Side-chain choices for a nanobody against a DUF5329 protein

An aspartate on a helix is the most distinctive residue of this site: the starting nanobody meets it with a salt bridge, a backbone hydrogen bond and an aromatic ring. It belongs to the target, a DUF5329 domain-containing protein from Gammaproteobacteria, whose helical face mixes acidic and nonpolar side chains.

Target sequence: MKRLIALFSLLVSVSVLADTQDEVDHLIEFVNNTQCQYERNGNIHNGVEATEHIMKKADYYADDIKTAEDFIAYSATKSLMSRKHYKVHCEGQPTIKSSEWLLTELSRYREQAH

Starting nanobody (VHH) sequence: QLQLVESGGGLVQAGGSMRLSCAASRNIFYATMGWHRQAPGKQRELVAKIWLVITSYADSVKGRFTISRDNTKNTVYLQMNSLKVEDTAVYYCAAYRVRDDKDYWGQGTQVTVSS

This is the structural model for those sequences.
Amino acid sequence: MKRLIALFSLLVSVSVLADTQDEVDHLIEFVNNTQCQYERNGNIHNGVEATEHIMKKADYYADDIKTAEDFIAYSATKSLMSRKHYKVHCEGQPTIKSSEWLLTELSRYREQAH
Amino acid sequence: QLQLVESGGGLVQAGGSMRLSCAASRNIFYATMGWHRQAPGKQRELVAKIWLVITSYADSVKGRFTISRDNTKNTVYLQMNSLKVEDTAVYYCAAYRVRDDKDYWGQGTQVTVSS
């Protein structure tokens, strides 16, 4: 008696990029509206200037960005030329890396979604 | 190559509404997208643009036109309300890519507003 073991192919749901795009939209709005100072290579920028720079890098690396973490890594972490990490100066808070700042906000956004 | 295809144009009475669509052949999420228009005998002018969540509009259309994006369909829209005869033009979708330092254009769609 032959028992056919039917291997059910588990269809991996391809996550729609909508969640990533919603998360990136949130992070950009968060940076654009910040009162903190954004530091690149020793120069200080406001939230609007920081947003413009981050979005230009994201456009350049668009084909490499699959997740919000990728967006942060490619667009808002460090200069490729100098290899210096971007920093954020918020009044009354210790200076932190831009990557830490945005990963913290990403986590907060994800928790508020559920 | 990035290709842009406009649709949704046609004839509409003054005071009416119309929605234009621009379908892109590649991901446009990080690109600057815009709508321009050219009336007969006039220069092409910017109408609206969108860059992620940041939008801007020509003064002549503020409060009447809305640019938006559907990221799942890779499509940009122009919702046109309270249309005026002066809005009659060929409407063009455009994309600017920082990586290419180049503008990409659709072939245009005619919008005609009759009184």
């Amino acid at each position: 008696m032959k028992r056919l073991i039917a291997l059910f192919s588990l269809l991996v749901s391809v996550s729609v990029l909508a969640d990533t795009q919603d998360e990136v939209d949130h992070l950009i709005e968060f940076v654009n509206n910040t009162q903190c100072q954004y530091e690149r290579n020793g120069n200080i920028h406001n939230g609007v200037e920081a947003t413009e720079h981050i979005m230009k890098k994201a456009d350049y690396y668009a084909d490499d960005i699959k997740t919000a973490e990728d967006f942060i890594a490619y667009s808002a972490t460090k200069s490729l030329m100098s290899r210096k990490h971007y920093k954020v100066h918020c009044e009354g808070q210790p200076t932190i890396k831009s990557s830490e700042w945005l990963l913290t906000e990403l986590s907060r956004y994800r928790e508020q979604a559920h | 190559q990035l290709q842009l295809v406009e649709s949704g144009g046609g004839l509409v009475q003054a005071g009416g509404s119309m929605r234009l669509s621009c379908a892109a052949s590649r991901n446009i999420f990080y690109a600057t997208m815009g709508w321009h228009r050219q009336a007969p005998g006039k220069q092409r002018e910017l109408v609206a643009k969108i860059w992620l969540v940041i939008t801007s509009y020509a003064d002549s259309v503020k409060g009447r036109f809305t640019i938006s994006r559907d990221n799942t369909k890779n499509t940009v829209y122009l919702q046109m309300n309270s249309l005026k005869v002066e809005d009659t033009a060929v409407y063009y979708c455009a994309a600017y890519r920082v990586r290419d330092d180049k503008d990409y254009w659709g072939q245009g769609t005619q919008v005609t507003v009759s009184s």

Every structure and every change in binding described here is computed, and none is measured. Numbering runs sequentially along each chain and follows no antibody scheme. Each variant is made from the running best and compared with it, beginning with the starting design.

The first substitution is R99->H in the binder's CDR3, where arginine lies against target Y60 and forms a salt bridge with target D63. Predicted affinity falls. The model finds no reliable placement for this variant. Histidine is shorter and mostly uncharged, so it is probably a poor partner for the aspartate.

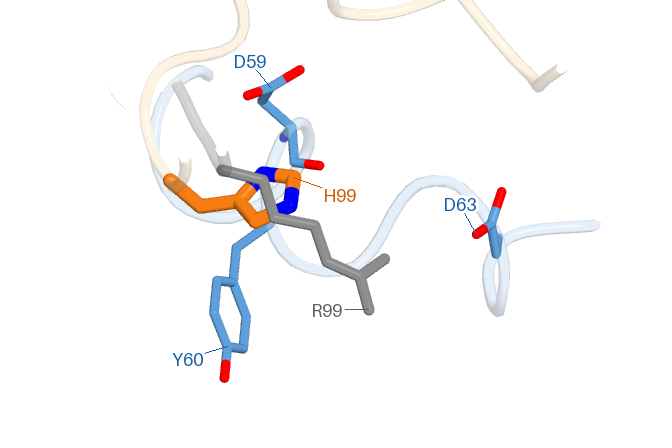
R99->H beside target D59, Y60 and D63, with the old side chain gray, the new one orange and target residues blue. Only one of the repeated predictions is pictured each time, with dashes for its possible hydrogen bonds; the description keeps to bonds found in a majority of the models.

R99->E puts an acid in place of the same arginine, the partner of target Y60 and D63. This variant is less likely to bind, by the model, and its position on the target is uncertain. Repulsion between glutamate and the target's nearby aspartates is a plausible cause.

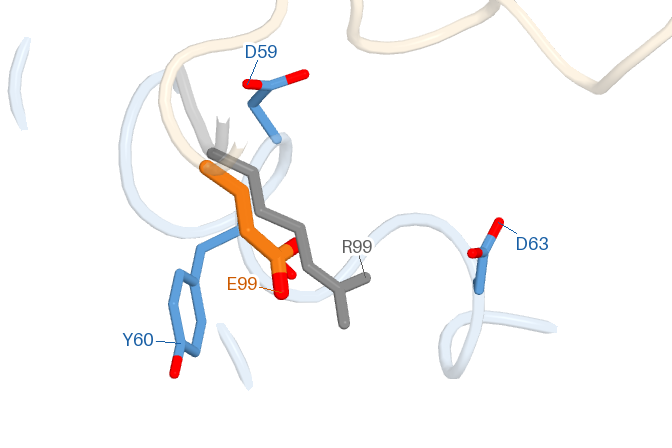
R99->E with target D59, Y60 and D63.

In CDR1, N27->H replaces an asparagine that only grazes target Q21. The substitution is expected to reduce affinity. No dependable complex emerges, and so faint an original contact does not explain the loss. The asparagine may help to shape its own loop.

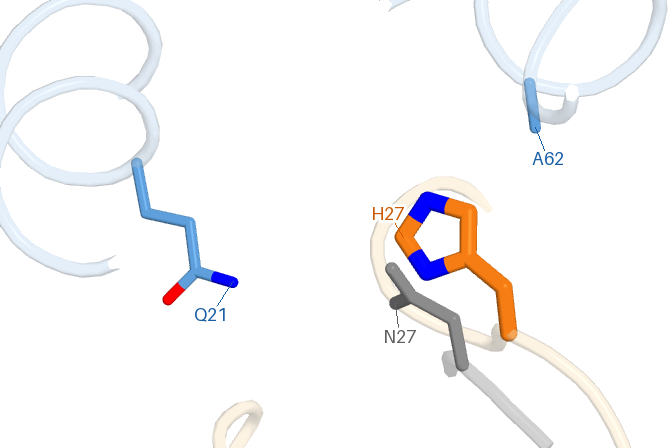
N27->H with target Q21 and A62.

L52->Q makes a CDR2 position polar where leucine rests on target I28 and M55. Predicted affinity is about the same, and leucine is kept. Glutamine touches the same residues, which suggests that its methylene groups can stand in for leucine's nonpolar surface.

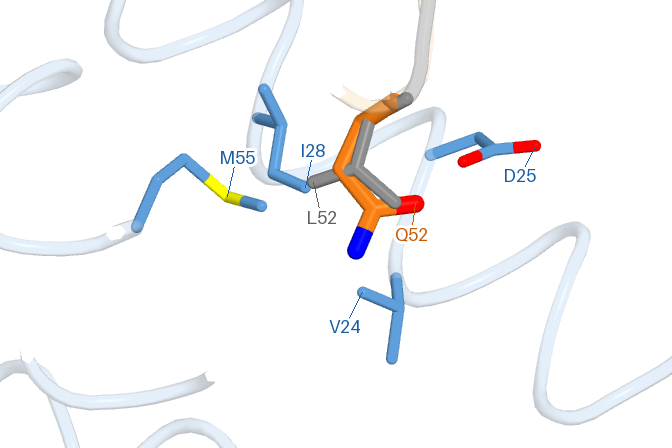
L52->Q near target V24, D25, I28 and M55.

Y30->F removes the hydroxyl from a CDR1 tyrosine nestled among target A58, D59, A62, I65 and F71. The modelled interface deteriorates, leaving no well-defined bound arrangement. Since the ring remains, the hydroxyl appears to matter, although the contacts reveal no hydrogen-bond partner for it.

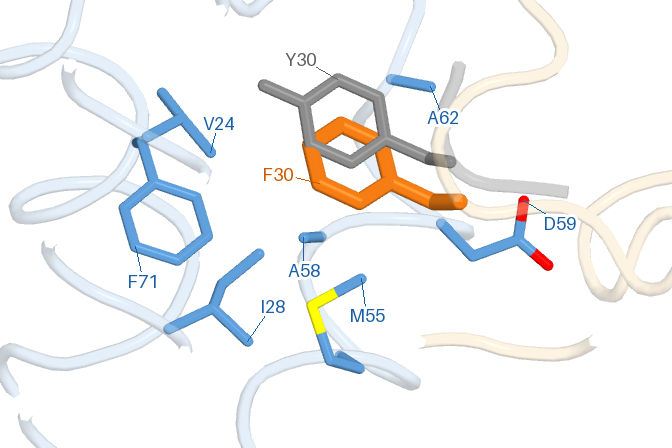
Y30->F among target residues including A58, D59, A62 and F71.

With L52->Y, an aromatic ring replaces the CDR2 leucine lying on target I28 and M55. By the model, binding becomes less likely. The variant cannot be placed with confidence. Given that glutamine is tolerated, the trouble is more probably the ring's bulk and rigidity than its polar tip.

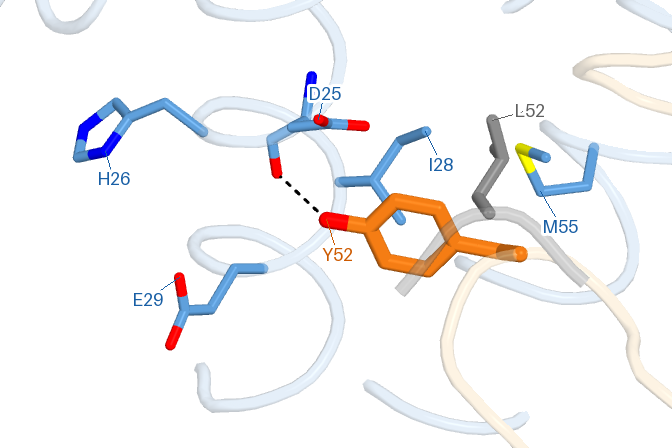
L52->Y near target D25, I28, E29 and M55.

W51->Y puts a smaller aromatic in CDR2, where tryptophan spreads across target E52, M55 and K56. Predicted affinity falls, and the new contacts cannot be assigned. Tyrosine may cover less of the helix while being too rigid to bring its hydroxyl to a useful partner.

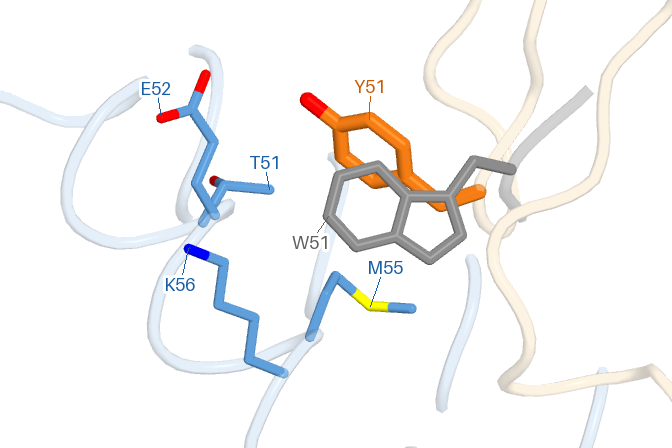
W51->Y with target T51, E52, M55 and K56.

R99->K exchanges one positive side chain for another at the CDR3 contact with target Y60 and D63. The substitution is expected to enhance affinity, and this variant becomes the running best. Lysine keeps both the packing and the salt bridge, so the contacts alone do not explain the gain. Its compact charged tip may fit more easily.

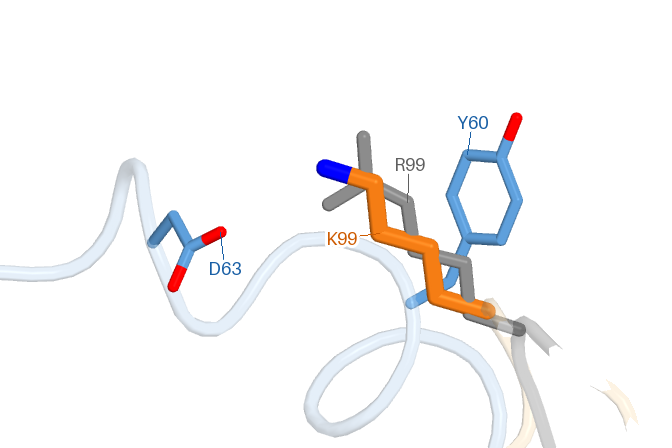
R99->K beside target Y60 and D63.

K99->I replaces that lysine, which leans on target Y60 and pairs with D63, with a branched hydrocarbon. Predicted affinity falls sharply. The model settles on no convincing complex. Isoleucine cannot form a salt bridge, and nonpolar surface alone seems insufficient here.

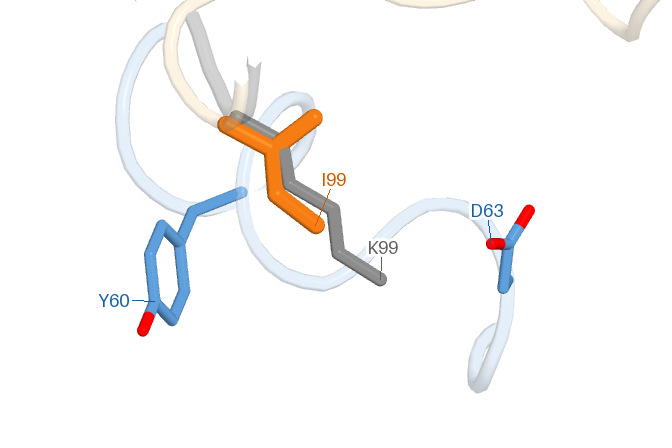
K99->I beside target Y60 and D63.

F29->R introduces a charge in CDR1, where phenylalanine covers target Q21, V24 and D25. The variant is much less likely to bind, by the model, and has no trustworthy bound structure. Arginine could in principle pair with the aspartate, but it probably cannot reproduce the phenyl ring's fit against the helix.

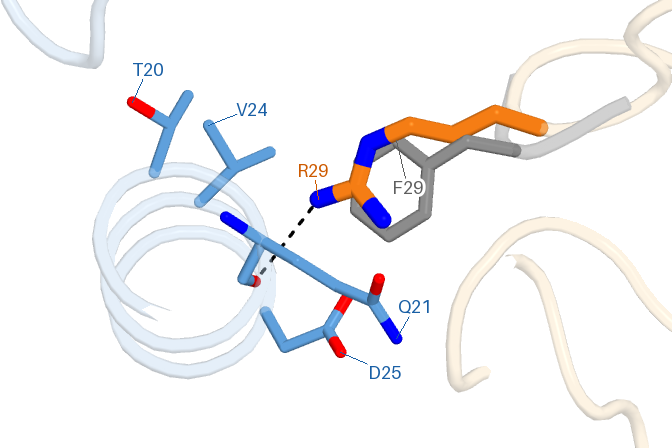
F29->R near target T20, Q21, V24 and D25.

D100->Y changes a CDR3 aspartate that has no consistent contact with the target. The modelled interface improves greatly, and the substitution joins K99 in the running best. The tyrosine itself only brushes target D63, but its neighbours engage target D59 more fully. Binder R97 now packs against that residue and hydrogen-bonds to its backbone, while binder K99 gains a backbone hydrogen bond to it. Removing a negative charge near an acidic patch may help, and the ring may also steady the loop.

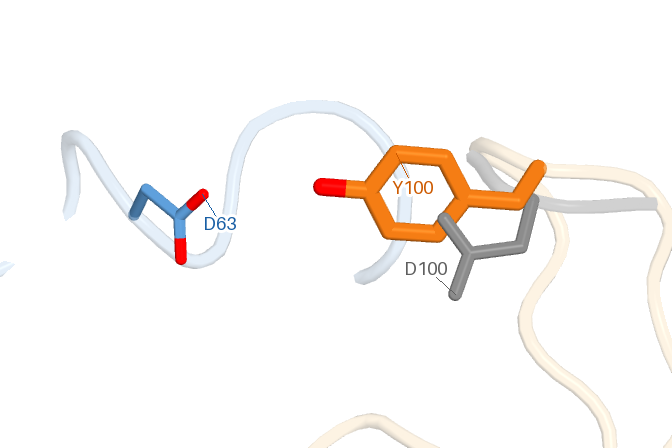
D100->Y with target D63.

Y100->K puts a positive charge in place of the tyrosine at the edge of target D63. A large reduction in affinity is expected. Lysine finds no lasting partner, and contacts shift elsewhere: binder W51 leaves target E52 and K56 for target I28 and I54, binder L52 gains target V24, and binder F29 loses target D25. This suggests that tyrosine does more than remove an acid, perhaps by supporting the way the whole nanobody sits.

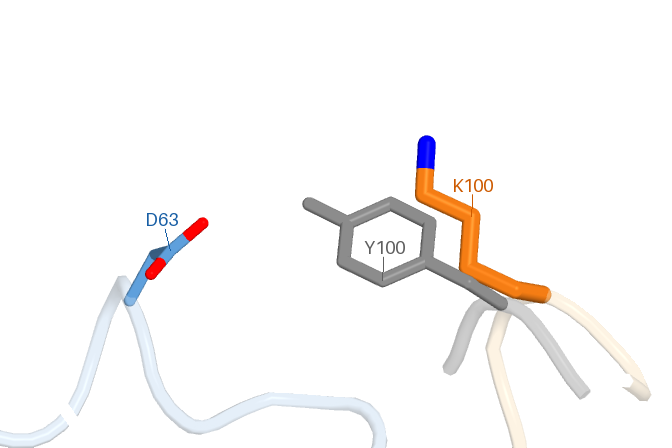
Y100->K with target D63.

K99->W brings a large ring system to the CDR3 position where lysine contacts target Y60, pairs with D63 and makes a backbone hydrogen bond to D59. The modelled interface deteriorates severely, with no reliable geometry to inspect. As with isoleucine, the loss of a flexible, positive side chain is the likely cause, and bulk may add to it.

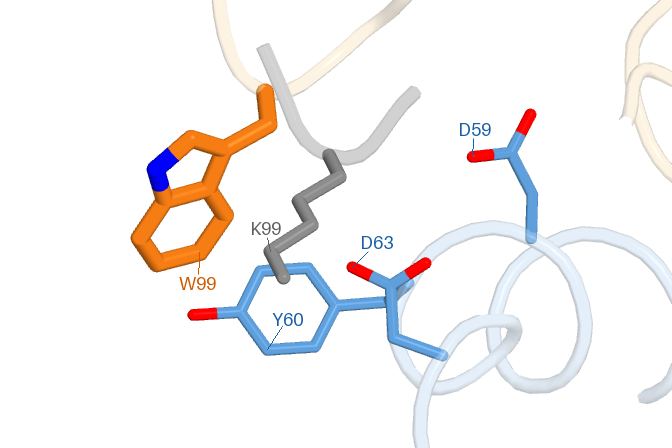
K99->W laid onto the earlier design's pose, with target D59, Y60 and D63.

F29->W enlarges the CDR1 ring that sits on target Q21, V24 and D25. Predicted affinity falls steeply. Tryptophan keeps Q21 and V24 but trades D25 for target I65. The larger ring apparently has to lie differently, so aromatic character alone does not seem to satisfy this position.

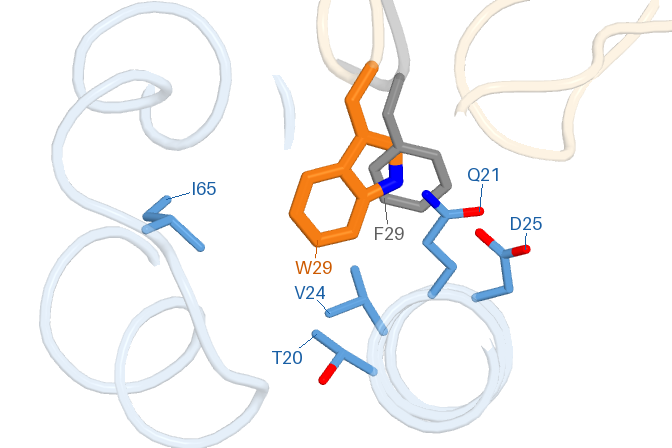
F29->W near target Q21, V24, D25 and I65.

V53->K places a lysine in CDR2, where valine touches target D25 and E29 in the running best. By the model, this variant is far less likely to bind. Lysine touches D25 alone and forms no salt bridge. Binder W51 also loses target K56, binder I54 loses target M55, and binder R97 loses its hydrogen bond to the backbone of target D59. The long side chain probably disturbs a close fit without earning a charge pair in return.

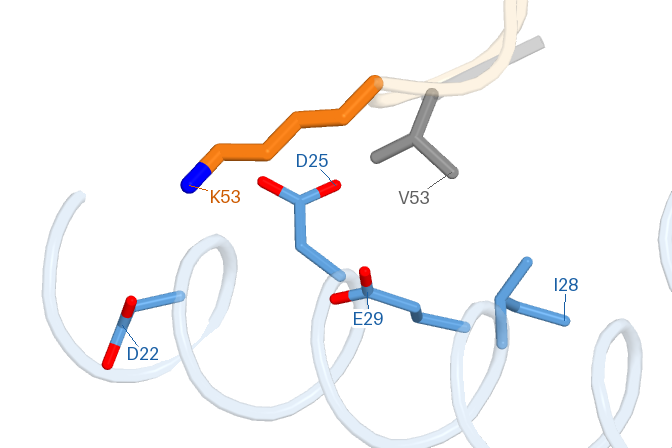
V53->K near target D22, D25, I28 and E29.

W51->Q puts a flexible amide in place of the CDR2 tryptophan spanning target E52, M55 and K56. Predicted affinity rises, and the substitution is carried forward in the running best. Glutamine lies against target M55 and hydrogen-bonds to its backbone. Binder L52 gains target V24, and binder I54 gains target I28 and N32, although target D59 loses its packing with binder R97 and its backbone hydrogen bond from binder K99. A slim side chain that can reach the backbone may let CDR2 settle closer than either tryptophan or tyrosine allows.

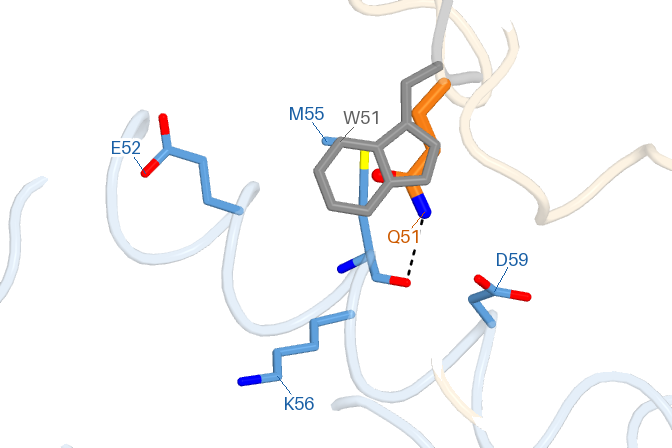
W51->Q with target E52, M55, K56 and D59.

K99->R returns arginine to CDR3, where lysine meets target Y60 and D63. Predicted affinity is essentially unchanged, and lysine stays. Arginine keeps the Y60 contact but shows no salt bridge. Lysine's earlier advantage thus seems to depend on the surrounding design, and a positive charge near the acids may matter more than one particular pairing.

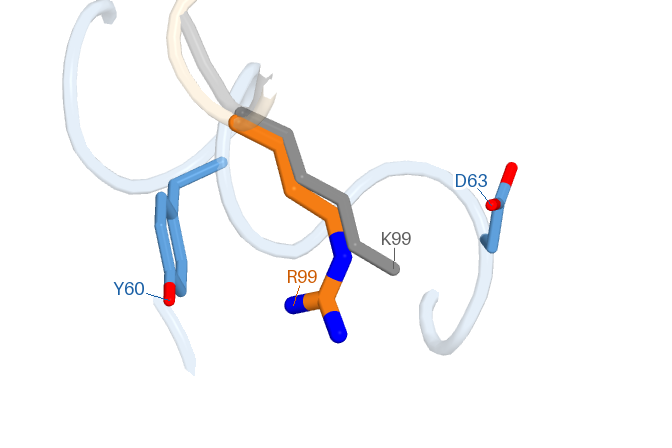
K99->R beside target Y60 and D63.

I54->W enlarges a CDR2 isoleucine that fits among target I28, N32, T51 and M55. The substitution is expected to reduce affinity greatly. The model cannot seat this variant with any certainty, probably because the space that holds isoleucine is too small for an indole.

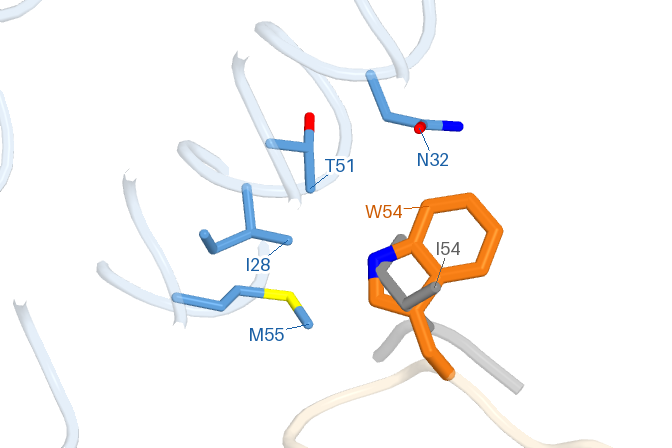
I54->W among target I28, N32, T51 and M55.

Y30->N puts a short amide in place of the CDR1 tyrosine surrounded by target A58, D59, A62, I65 and F71. The modelled interface deteriorates markedly. Asparagine touches A58 and A62 and hydrogen-bonds to the A58 backbone, but no longer reaches the others. Binder F29 also loses target D25, and binder V98 loses target Y60. The new hydrogen bond apparently cannot repay the lost packing.

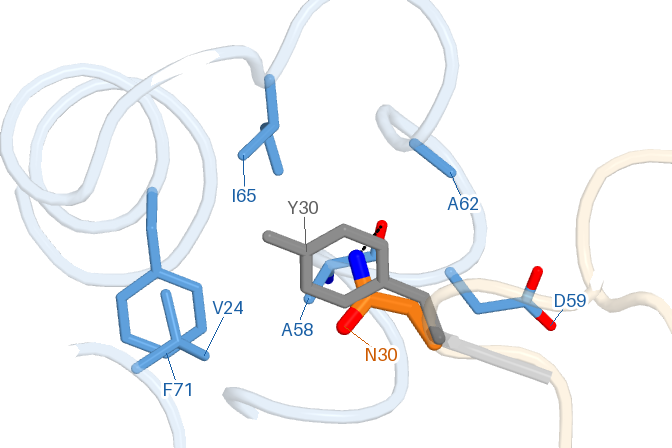
Y30->N among target V24, A58, D59, A62, I65 and F71.

The best design of the series carries W51->Q + R99->K + D100->Y. Its predicted affinity is far higher than that of the start, and its interface is modelled with confidence.

Final sequence: QLQLVESGGGLVQAGGSMRLSCAASRNIFYATMGWHRQAPGKQRELVAKIQLVITSYADSVKGRFTISRDNTKNTVYLQMNSLKVEDTAVYYCAAYRVKYDKDYWGQGTQVTVSS

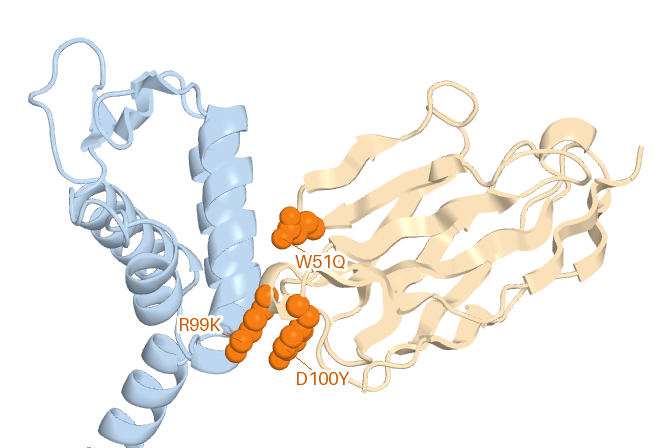
The whole final complex, with the target pale blue, the binder pale orange and the substituted side chains Q51, K99 and Y100 as orange spheres.

The predictions favor a binder that fits closely against this target's nonpolar patches and offers positive charge to its aspartates. In CDR1, they favor phenylalanine at 29, against target Q21, V24 and D25, and tyrosine at 30, reaching target I65 and F71. In CDR2, they favor modest size: glutamine at 51 for the backbone of target M55, leucine or glutamine at 52, and compact valine and isoleucine at 53 and 54 around target I28.

In CDR3, the predictions favor lysine or arginine at 99, beside target Y60 and D63, and tyrosine at 100, which seems to act mainly through its neighbours. Binder R97 and V98 hold target D59, while framework R69 and N71 meet target D25 and Q21 respectively, though no variant tests these positions. The changes to avoid, by the model, are large rings at 52 or 54, an acidic or uncharged residue at 99, positive charge at 29, 53 or 100, and even conservative aromatic exchanges at 29 and 30.